Side-chain edits in a minibinder against an NlpC/P60 domain-containing protein

The target was an NlpC/P60 domain-containing protein from Methylophilus.

Target sequence: MNKSVIRLAALMVSMLLCQCKSVAAPGDDKRWQNAYSYTQDQAMENQSAISGSWSEKVEEIMISALSLTGVDYKYGGRSPETGFDCSGFVQYVFKHAAQISLPPSARTISEMGDAVKREDLQPGDLVFFNTLRSAFSHVGIYVGNNQFIHAPRAGAKVRIESMDERYWRTRYNGAKRLEVEASQ

Starting binder sequence: MSERARKSIQFLIDFVRHLNDNPPEEAEAKTRRDIEEDGFPEADVEQLVAIMREMLADRRRYNQ

Backbone model:
């Protein structure tokens, strides 16, 4: 488990909650007014106690995935130390950032979750492509703005690419949104 | 997801893209400028910069 990823997710959540306080200010964005808002916002601890909301897990997934850019592609690879293939990258991110165990292939991963229309994509959704003359043979993680992060092929590294680029646009197979219920 | 969280993720994506074409210090400086121009509070700017620096440390550990 990468401890930096856990700390990064906590920081992102803190920044999100800080925004709620400026709504109470009388139209001023002065820093001292935001400081007063901070002293009243104990709600952060309540959210931490619940831990595992899907929104919070999506942020951890995004930070974890982005932190792995530059890791080598390796056929059959399942860790940053060995390198990743496409499904191994996705499997690692979801396991370590969201405690979700995924099966080891793009096709079996594609059988999970709910279908998502292209226009409804959100960060954290899984996107699938036909790169091996087989539907759902490649998988990546949507990161917003028609972009996805993946381990593309031998000789390449984990990187962000555009779904609007001709190669990926013509191979797109659809998307899935994973749902996780926190352990009750 | 909140608008602030979505923007924060996009800034980190932009940082990773800058790393493809720029030295780490320049990529960080460009991204920091963009965050500041968007009007993020100074404390949030510093937190995003800290995240970018941890991402650089992770990249050096794994293959960068």
């Amino acid at each position: 488990m990468n401890k930096s990823v856990i700390r990064l997710a906590a920081l992102m959540v803190s920044m999100l909650l800080c925004q709620c306080k400026s709504v109470a200010a009388p139209g001023d964005d002065k820093r001292w007014q935001n400081a007063y808002s901070y002293t009243q916002d104990q709600a952060m601890e309540n959210q931490s106690a619940i831990s595992g909301s899907w929104s919070e897990k999506v942020e951890e997934i995004m930070i974890s995935a982005l932190s792995l850019t530059g890791v080598d592609y390796k056929y059959g690879g399942r860790s940053p130390e060995t390198g990743f293939d496409c499904s191994g990258f996705v499997q690692y991110v979801f396991k370590h950032a969201a405690q979700i165990s995924l099966p080891p292939s793009a096709r079996t991963i594609s059988e999970m979750g709910d279908a998502v229309k292209r226009e409804d994509l959100q960060p954290g959704d899984l996107v699938f492509f036909n790169t091996l003359r087989s539907a759902f043979s490649h998988v990546g993680i949507y990161v917003g703005n028609n972009q996805f992060i993946h381990a593309p092929r031998a000789g390449a590294k984990v990187r962000i690419e555009s779904m609007d680029e001709r190669y990926w646009r013509t191979r797109y197979n659809g998307a899935k949104r994973l749902e996780v219920e926190a352990s009750q | 997801m909140s608008e602030r969280a979505r923007k924060s993720i996009q800034f980190l994506i932009d940082f990773v893209r800058h790393l493809n074409d720029n030295p780490p210090e320049e990529a960080e400086a460009k991204t920091r400028r963009d965050i500041e121009e968007d009007g993020f509070p100074e404390a949030d700017v510093e937190q995003l910069v800290a995240i970018m620096r941890e991402m650089l440390a992770d990249r050096r550990r794994y293959n960068q």

All structures and binding outcomes described here were computed by a structure prediction model, and none was measured experimentally.

1. With the starting binder as the baseline, the first design combined Met1Ile and Asp44Ile. Met1, in the binder's N-terminal loop, had rested on target Val58, and Asp44, in helix 3, on target Met15. Predicted affinity was essentially unchanged, and the baseline was kept. In a shifted pose, Ile1 had no consistent partner, while Ile44 still lay against target Met15. Binder Asn20 gained a hydrogen bond to the backbone of target Ile160, and binder Arg59 lost one to target Thr69, so gains and losses may have cancelled.

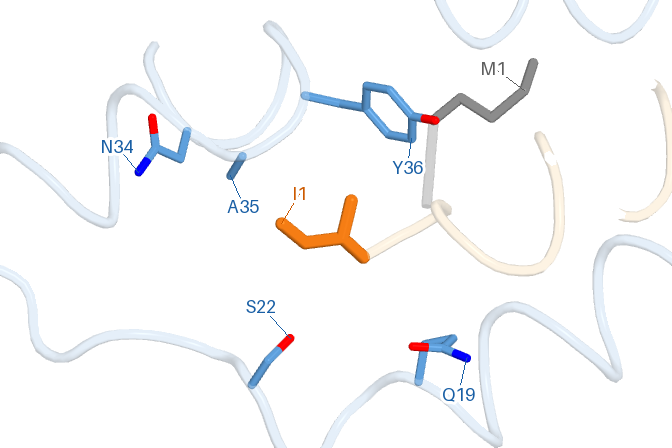
Met1Ile near target Gln19, Ser22 and Tyr36, with the old binder laid onto the new pose, the old side chain gray, the new one orange and target residues blue. The close-ups each come from a single predicted structure, whose polar contacts are dashed; only those that persist from model to model count as bonds in the text.

2. Met1Leu replaced the same terminal methionine, the neighbour of target Val58, with a branched side chain of similar size. The edit was predicted to be tolerated without benefit and was not retained. The binder moved, and Leu1 lay against target Ser55, Val58 and Pro123. Touching more of this surface from a probably flexible chain end appeared to be worth little.

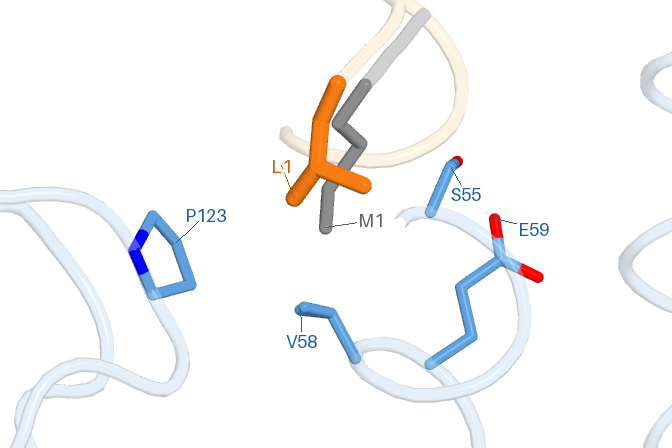
Met1Leu with target Ser55, Val58, Glu59 and Pro123.

3. Leu48Met altered a position in binder helix 3 that had made no lasting contact with the target. The modelled interaction stayed about as strong, leaving the baseline in place. Met48 reached target Met15 in an altered pose, and hydrogen bonds formed from binder Asn20 to the backbone of target Ile160 and from binder Asp58 to target Ser4. The loss of a hydrogen bond between binder Arg59 and target Thr69 may have offset these additions.

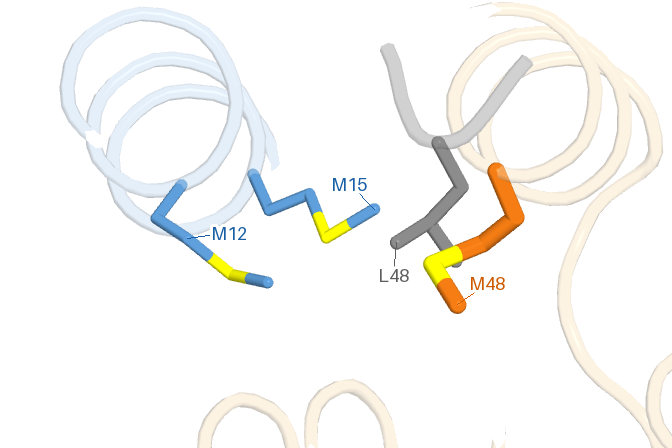
Leu48Met beside target Met12 and Met15.

4. Gln47Asp put a shorter, negatively charged side chain in binder helix 3, where glutamine had leaned on target Leu11. This was expected to have little effect on affinity, and glutamine was kept. Asp47 no longer touched the target consistently, which suggested that the original contact had contributed little.

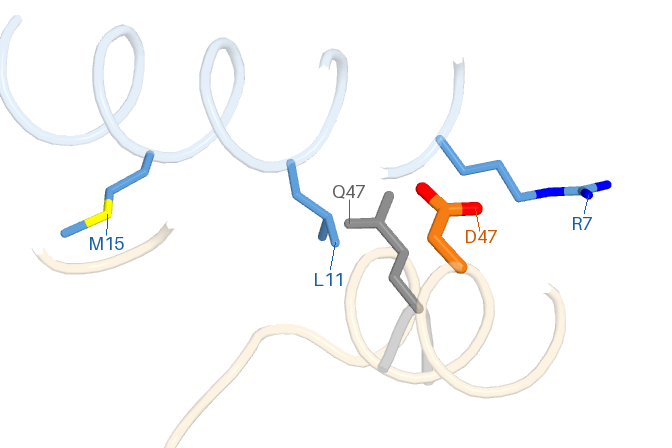
Gln47Asp with target Arg7, Leu11 and Met15.

5. In binder helix 1, Ile9Leu exchanged the residue lying against target Met62 for its isomer. Binding was predicted neither to strengthen nor to weaken appreciably, so the baseline stood. Leu9 preserved that contact, while binder Met1 met target Glu59 and binder Asp58 formed a hydrogen bond to target Ser4. The flexible target methionine apparently accommodated either branching pattern.

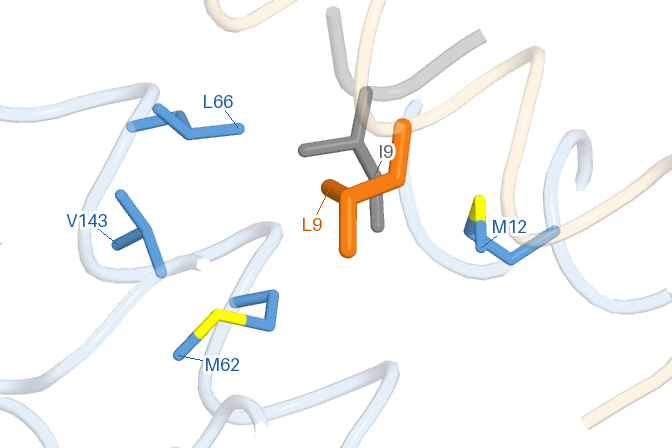
Ile9Leu among target Met12, Met62, Leu66 and Val143.

6. Ile13Met introduced a longer, unbranched side chain in binder helix 1, where isoleucine had sat on a hydrophobic patch formed by target Leu66, Val143 and Ile160. Predicted affinity remained close to that of the baseline, and the edit was dropped. As the pose adjusted, Met13 kept target Leu66 and Val143 but traded Ile160 for Gln147. Its extra length seemed to redirect the packing without improving the fit.

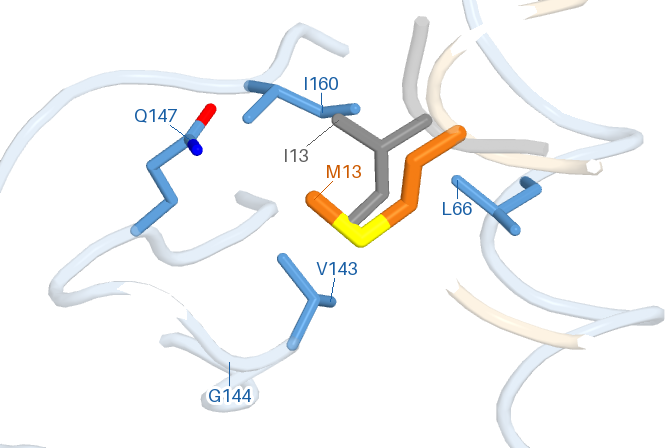
Ile13Met with target Leu66, Val143, Gln147 and Ile160.

7. Arg17Lys and Arg59Glu were made together. Arg17, in binder helix 1, had lain along target Gln147 and hydrogen-bonded to it, while Arg59, in helix 3, had made hydrogen bonds with target Thr69, including its backbone. The pair was predicted to weaken binding and was set aside. The binder could not be placed reliably, so no new contacts could be assigned. Lysine has less reach than arginine, and glutamate cannot ordinarily donate a hydrogen bond, so either edit could have been responsible.

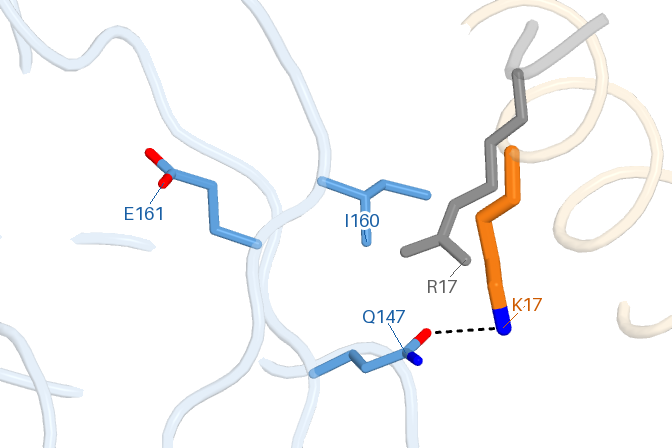
Arg17Lys near target Gln147, Ile160 and Glu161.

8. Asp44Val replaced the acidic residue of binder helix 3 that touched target Met15 with a small hydrophobic one. The modelled interaction was about as strong as before, and the baseline did not change. Val44 found no steady partner in the shifted pose. Binder Asn20 gained contact with target Arg159 and a hydrogen bond to the backbone of target Ile160, whereas binder Ile9 left target Met62. Binder Arg59 met target Gly70 but lost a hydrogen bond to target Thr69. As in design 1, a hydrophobic residue at position 44 offered no evident advantage.

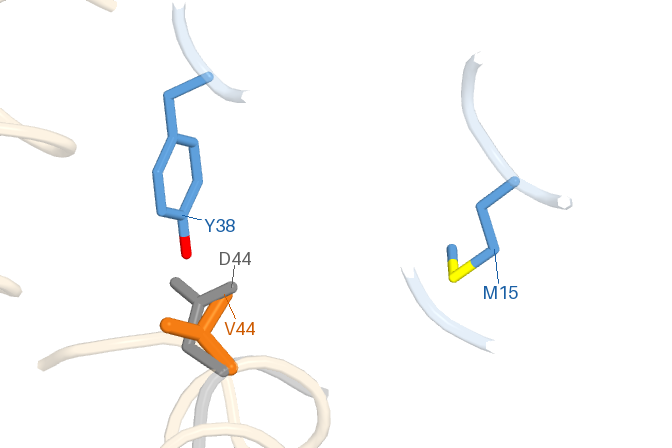
Asp44Val with target Met15 and Tyr38.

9. Glu54Asn was paired with Arg59Glu, both in binder helix 3. Glu54 had rested against target Leu8, and Arg59 had hydrogen-bonded to target Thr69. Predicted affinity was lower, and neither edit was kept. No dependable pose emerged from which to read contacts. Because design 7 shared Arg59Glu and fared similarly, a carboxylate near the backbone of the target loop was the likeliest cause, although that edit was never made alone.

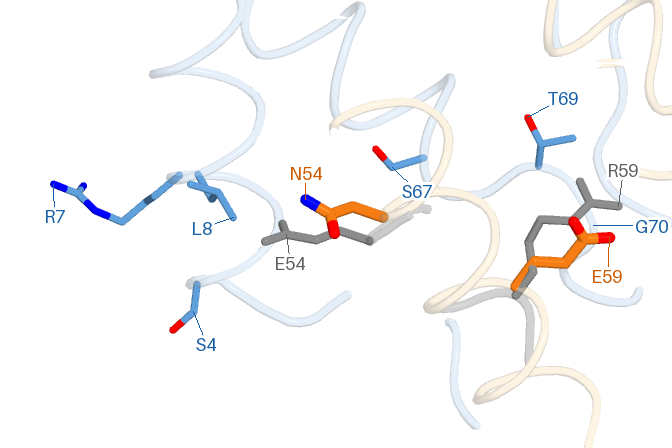
Arg59Glu and Glu54Asn with target Arg7, Leu8, Ser67, Thr69 and Gly70.

10. Ile13Val shortened by one carbon the binder side chain that sat on target Leu66, Val143 and Ile160. This edit was expected to enhance affinity greatly, and the design became the baseline. Val13 stayed against target Leu66 and Val143 but no longer reached Ile160, so added contacts did not explain the gain. Given that methionine had brought no benefit, a plausible inference was that a smaller side chain let helix 1 settle more comfortably on the patch.

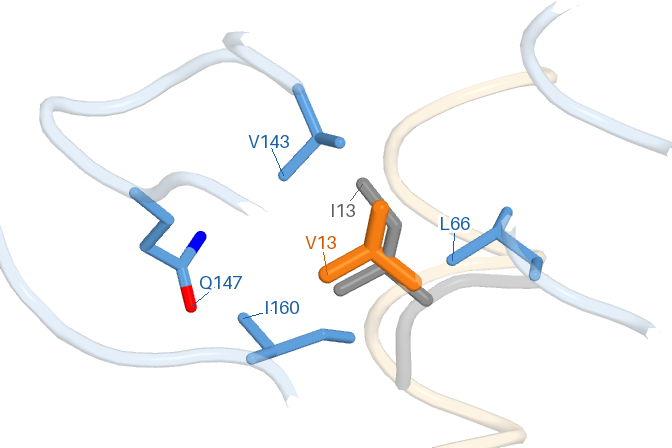
Ile13Val with target Leu66, Val143, Gln147 and Ile160.

11. On the baseline carrying Val13, Ser2His enlarged a residue of the binder's N-terminal loop that had only grazed target Leu16. The modelled interaction became much weaker, and serine was retained. His2 made no persistent contact, and the binder shifted, separating its Asp44 from target Met15 and its Gln47 from target Leu11. Each of those contacts had been lost earlier without penalty, so they accounted poorly for the size of the decline.

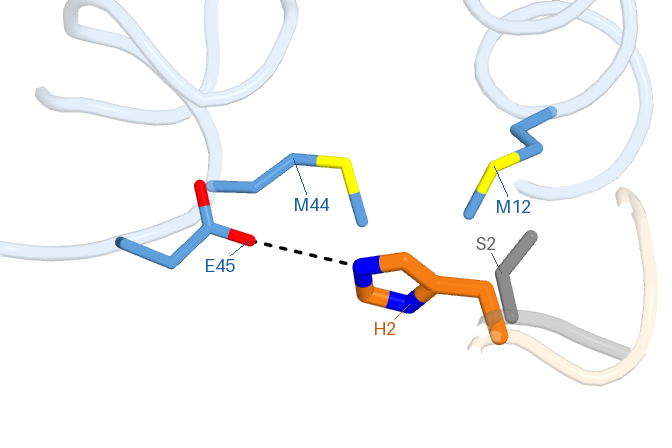
Ser2His near target Met12, Met44 and Glu45, with the old binder superimposed on the new pose.

12. Met55Ile placed a β-branched side chain in binder helix 3, where methionine had been in contact with target Leu66. Predicted affinity was far higher, and Ile55 joined Val13 in the baseline. Ile55 itself still lay on target Leu66, and the new contacts arose elsewhere: binder Val13 reached target Ile160, binder Asp58 hydrogen-bonded to target Ser67, and binder Tyr62 settled against that same serine. The shorter, less flexible isoleucine may have helped both binder helices sit closely around this part of the target helix.

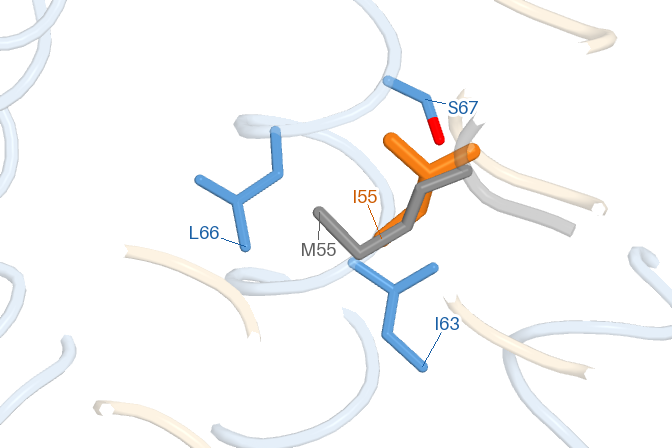
Met55Ile beside target Ile63, Leu66 and Ser67.

13. Gln10Ile and Val13Leu were combined in binder helix 1. Gln10 had touched and hydrogen-bonded to target Asn145, and Val13 had nestled among target Leu66, Val143 and Ile160. Together the edits were predicted to be severely damaging, and both were discarded. The binder's position was too uncertain for contacts to be described. An isoleucine side chain could not have supplied the hydrogen bond, and leucine restored bulk where valine had been favored, but the two effects could not be separated.

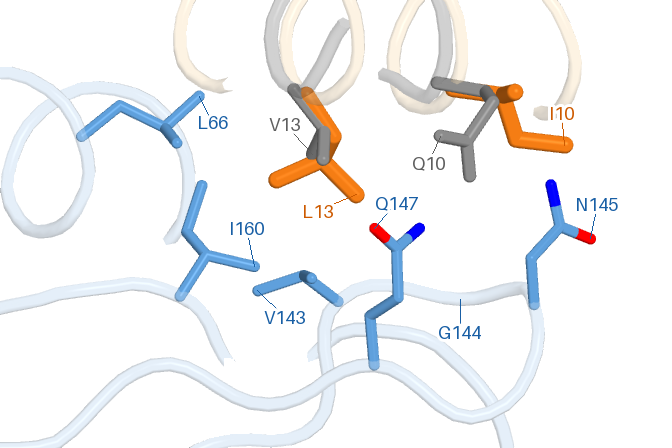
Val13Leu and Gln10Ile with target Leu66, Val143, Asn145 and Ile160, with the variant laid onto the earlier design's pose.

14. Met1Arg brought a charged side chain to the binder's N-terminus, where methionine had lain against target Val58 and Pro123. The edit was expected to reduce affinity and was not carried forward. Arg1 had no stable partner, and in the altered pose binder Gln47 lost target Leu11 and binder Tyr62 lost target Ser67. Isoleucine at position 1 had also lacked contacts, without a net penalty, so the cost more probably came from the added charge or the wider rearrangement.

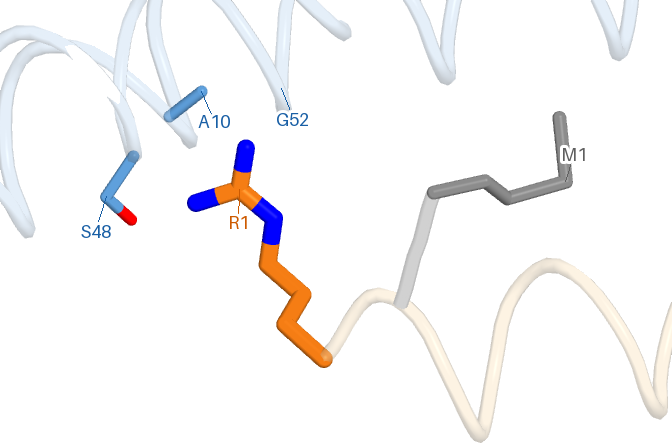
Met1Arg near target Ala10, Ser48 and Gly52, with the old binder overlaid on the new pose.

15. Leu12Val, in binder helix 1, was combined with Asn63Leu, at the end of helix 3. Leu12 had contacted target Leu8, and Asn63 had rested on target Gly70. Binding was predicted to weaken sharply, so the baseline was kept. In a changed pose, Val12 only brushed target Leu66, while Leu63 covered target Gly70 and Val71. Binder Arg17 gained contact with target Gln147 and binder Arg59 a hydrogen bond to the backbone of target Thr69, but binder Tyr62 parted from target Ser67. Reduced bulk at position 12 or the missing amide at position 63 could each have contributed.

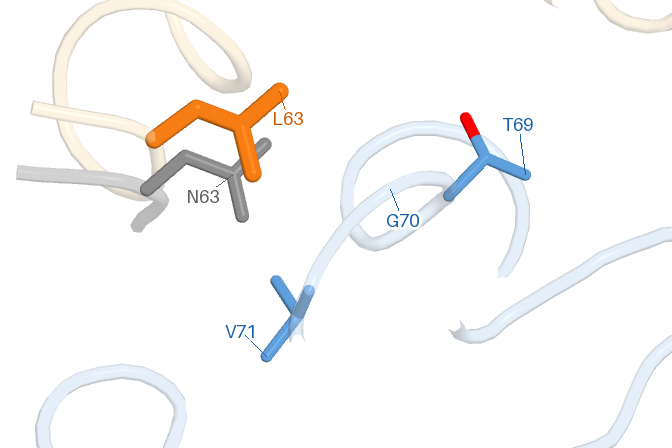
Asn63Leu with target Thr69, Gly70 and Val71, with the old binder placed on the new pose.

16. Ser8Arg and Arg59Ile were introduced together. Ser8, in binder helix 1, had made marginal contact with target Met12, while Arg59, in helix 3, had leaned on target Ser67 and hydrogen-bonded to target Thr69. The modelled interaction grew stronger, and both edits entered the baseline. Arg8 formed a salt bridge with target Glu59, and Ile59 lay against target Ser67 and Thr69. With the shift in pose, binder Ile9, Arg17 and Ile55 gained packing against target Glu59, Gln147 and Ile63, respectively. Binder Gln10 lost its packing against target Asn145, and binder Val13 and Arg17 drew away from target Ile160. The charge pairing, the nonpolar fit at position 59 or both may have supplied the gain, as neither edit was made alone.

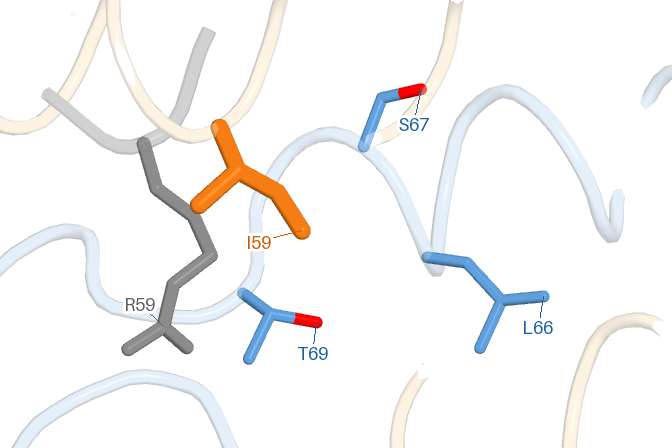
Arg59Ile with target Leu66, Ser67 and Thr69.

17. Arg4His changed a residue early in binder helix 1 that had no regular partner on the target. Predicted affinity hardly moved, and the baseline was retained. His4 was likewise unengaged, suggesting that the length and charge of arginine were not needed there.

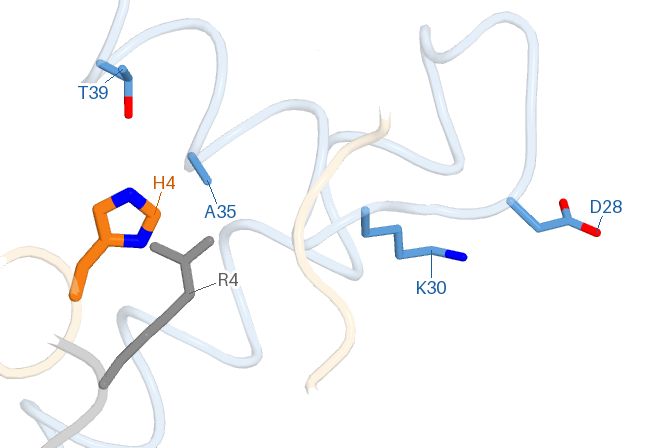
Arg4His with target Asp28, Lys30, Ala35 and Thr39.

18. Arg4Ile replaced the same binder arginine, which lacked steady target contacts, with a hydrophobic residue. The edit was predicted to be neutral and was not adopted. Ile4 also made no consistent contact. The similar results for arginine, histidine and isoleucine implied that this position lay outside the working interface.

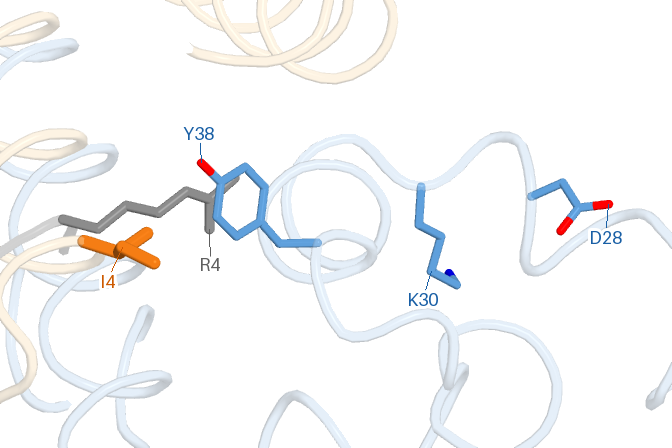
Arg4Ile with target Asp28, Lys30 and Tyr38.

The best design overall was design 16, which carried Ser8Arg, Ile13Val, Met55Ile and Arg59Ile. Its predicted affinity was far higher than that of the starting binder, and its interface was modelled with confidence.

Final binder sequence: MSERARKRIQFLVDFVRHLNDNPPEEAEAKTRRDIEEDGFPEADVEQLVAIMREILADIRRYNQ

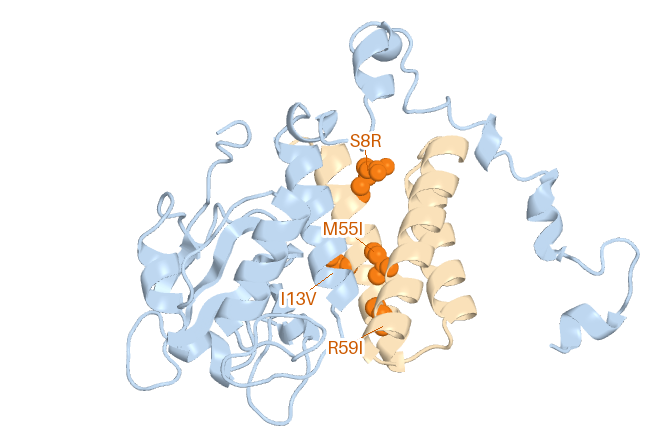
The whole final complex, with the target pale blue, the binder pale orange and the side chains that differ from the start shown as orange spheres.

The predictions favored a binder that presented compact, β-branched hydrophobic side chains around target Leu66. Valine at binder position 13, against target Leu66 and Val143, and isoleucine at position 55, against target Ile63 and Leu66, each gave a large predicted gain as a single edit. In the final model, this nonpolar centre was extended by binder Ile9 on target Met62 and Pro123, binder Leu12 and Ile51 on target Ile63, and binder Val16 on target Leu66, Thr69 and Ile160.

Around that centre, the predictions favored the combination of arginine at binder position 8, opposite target Glu59, and isoleucine at position 59, against target Ser67 and Thr69. Polar side chains at the rim supplied hydrogen bonds, from binder Gln10, Arg17, Asp58 and Asn63 to target Asn145, Gln147, Ser67 and the Thr69 backbone, respectively, while binder Tyr62 covered target Leu68 and Pro80. The individual contributions of these residues were not isolated. The edits made at binder positions 4, 9, 44, 47 and 48 had little predicted effect.

The predictions disfavored arginine at binder position 1 and, strongly, histidine at position 2. With less certainty, because the edits came in pairs, they also argued against glutamate at position 59, against enlarging Val13 while removing the amide of Gln10, and against shortening Leu12 while making position 63 hydrophobic.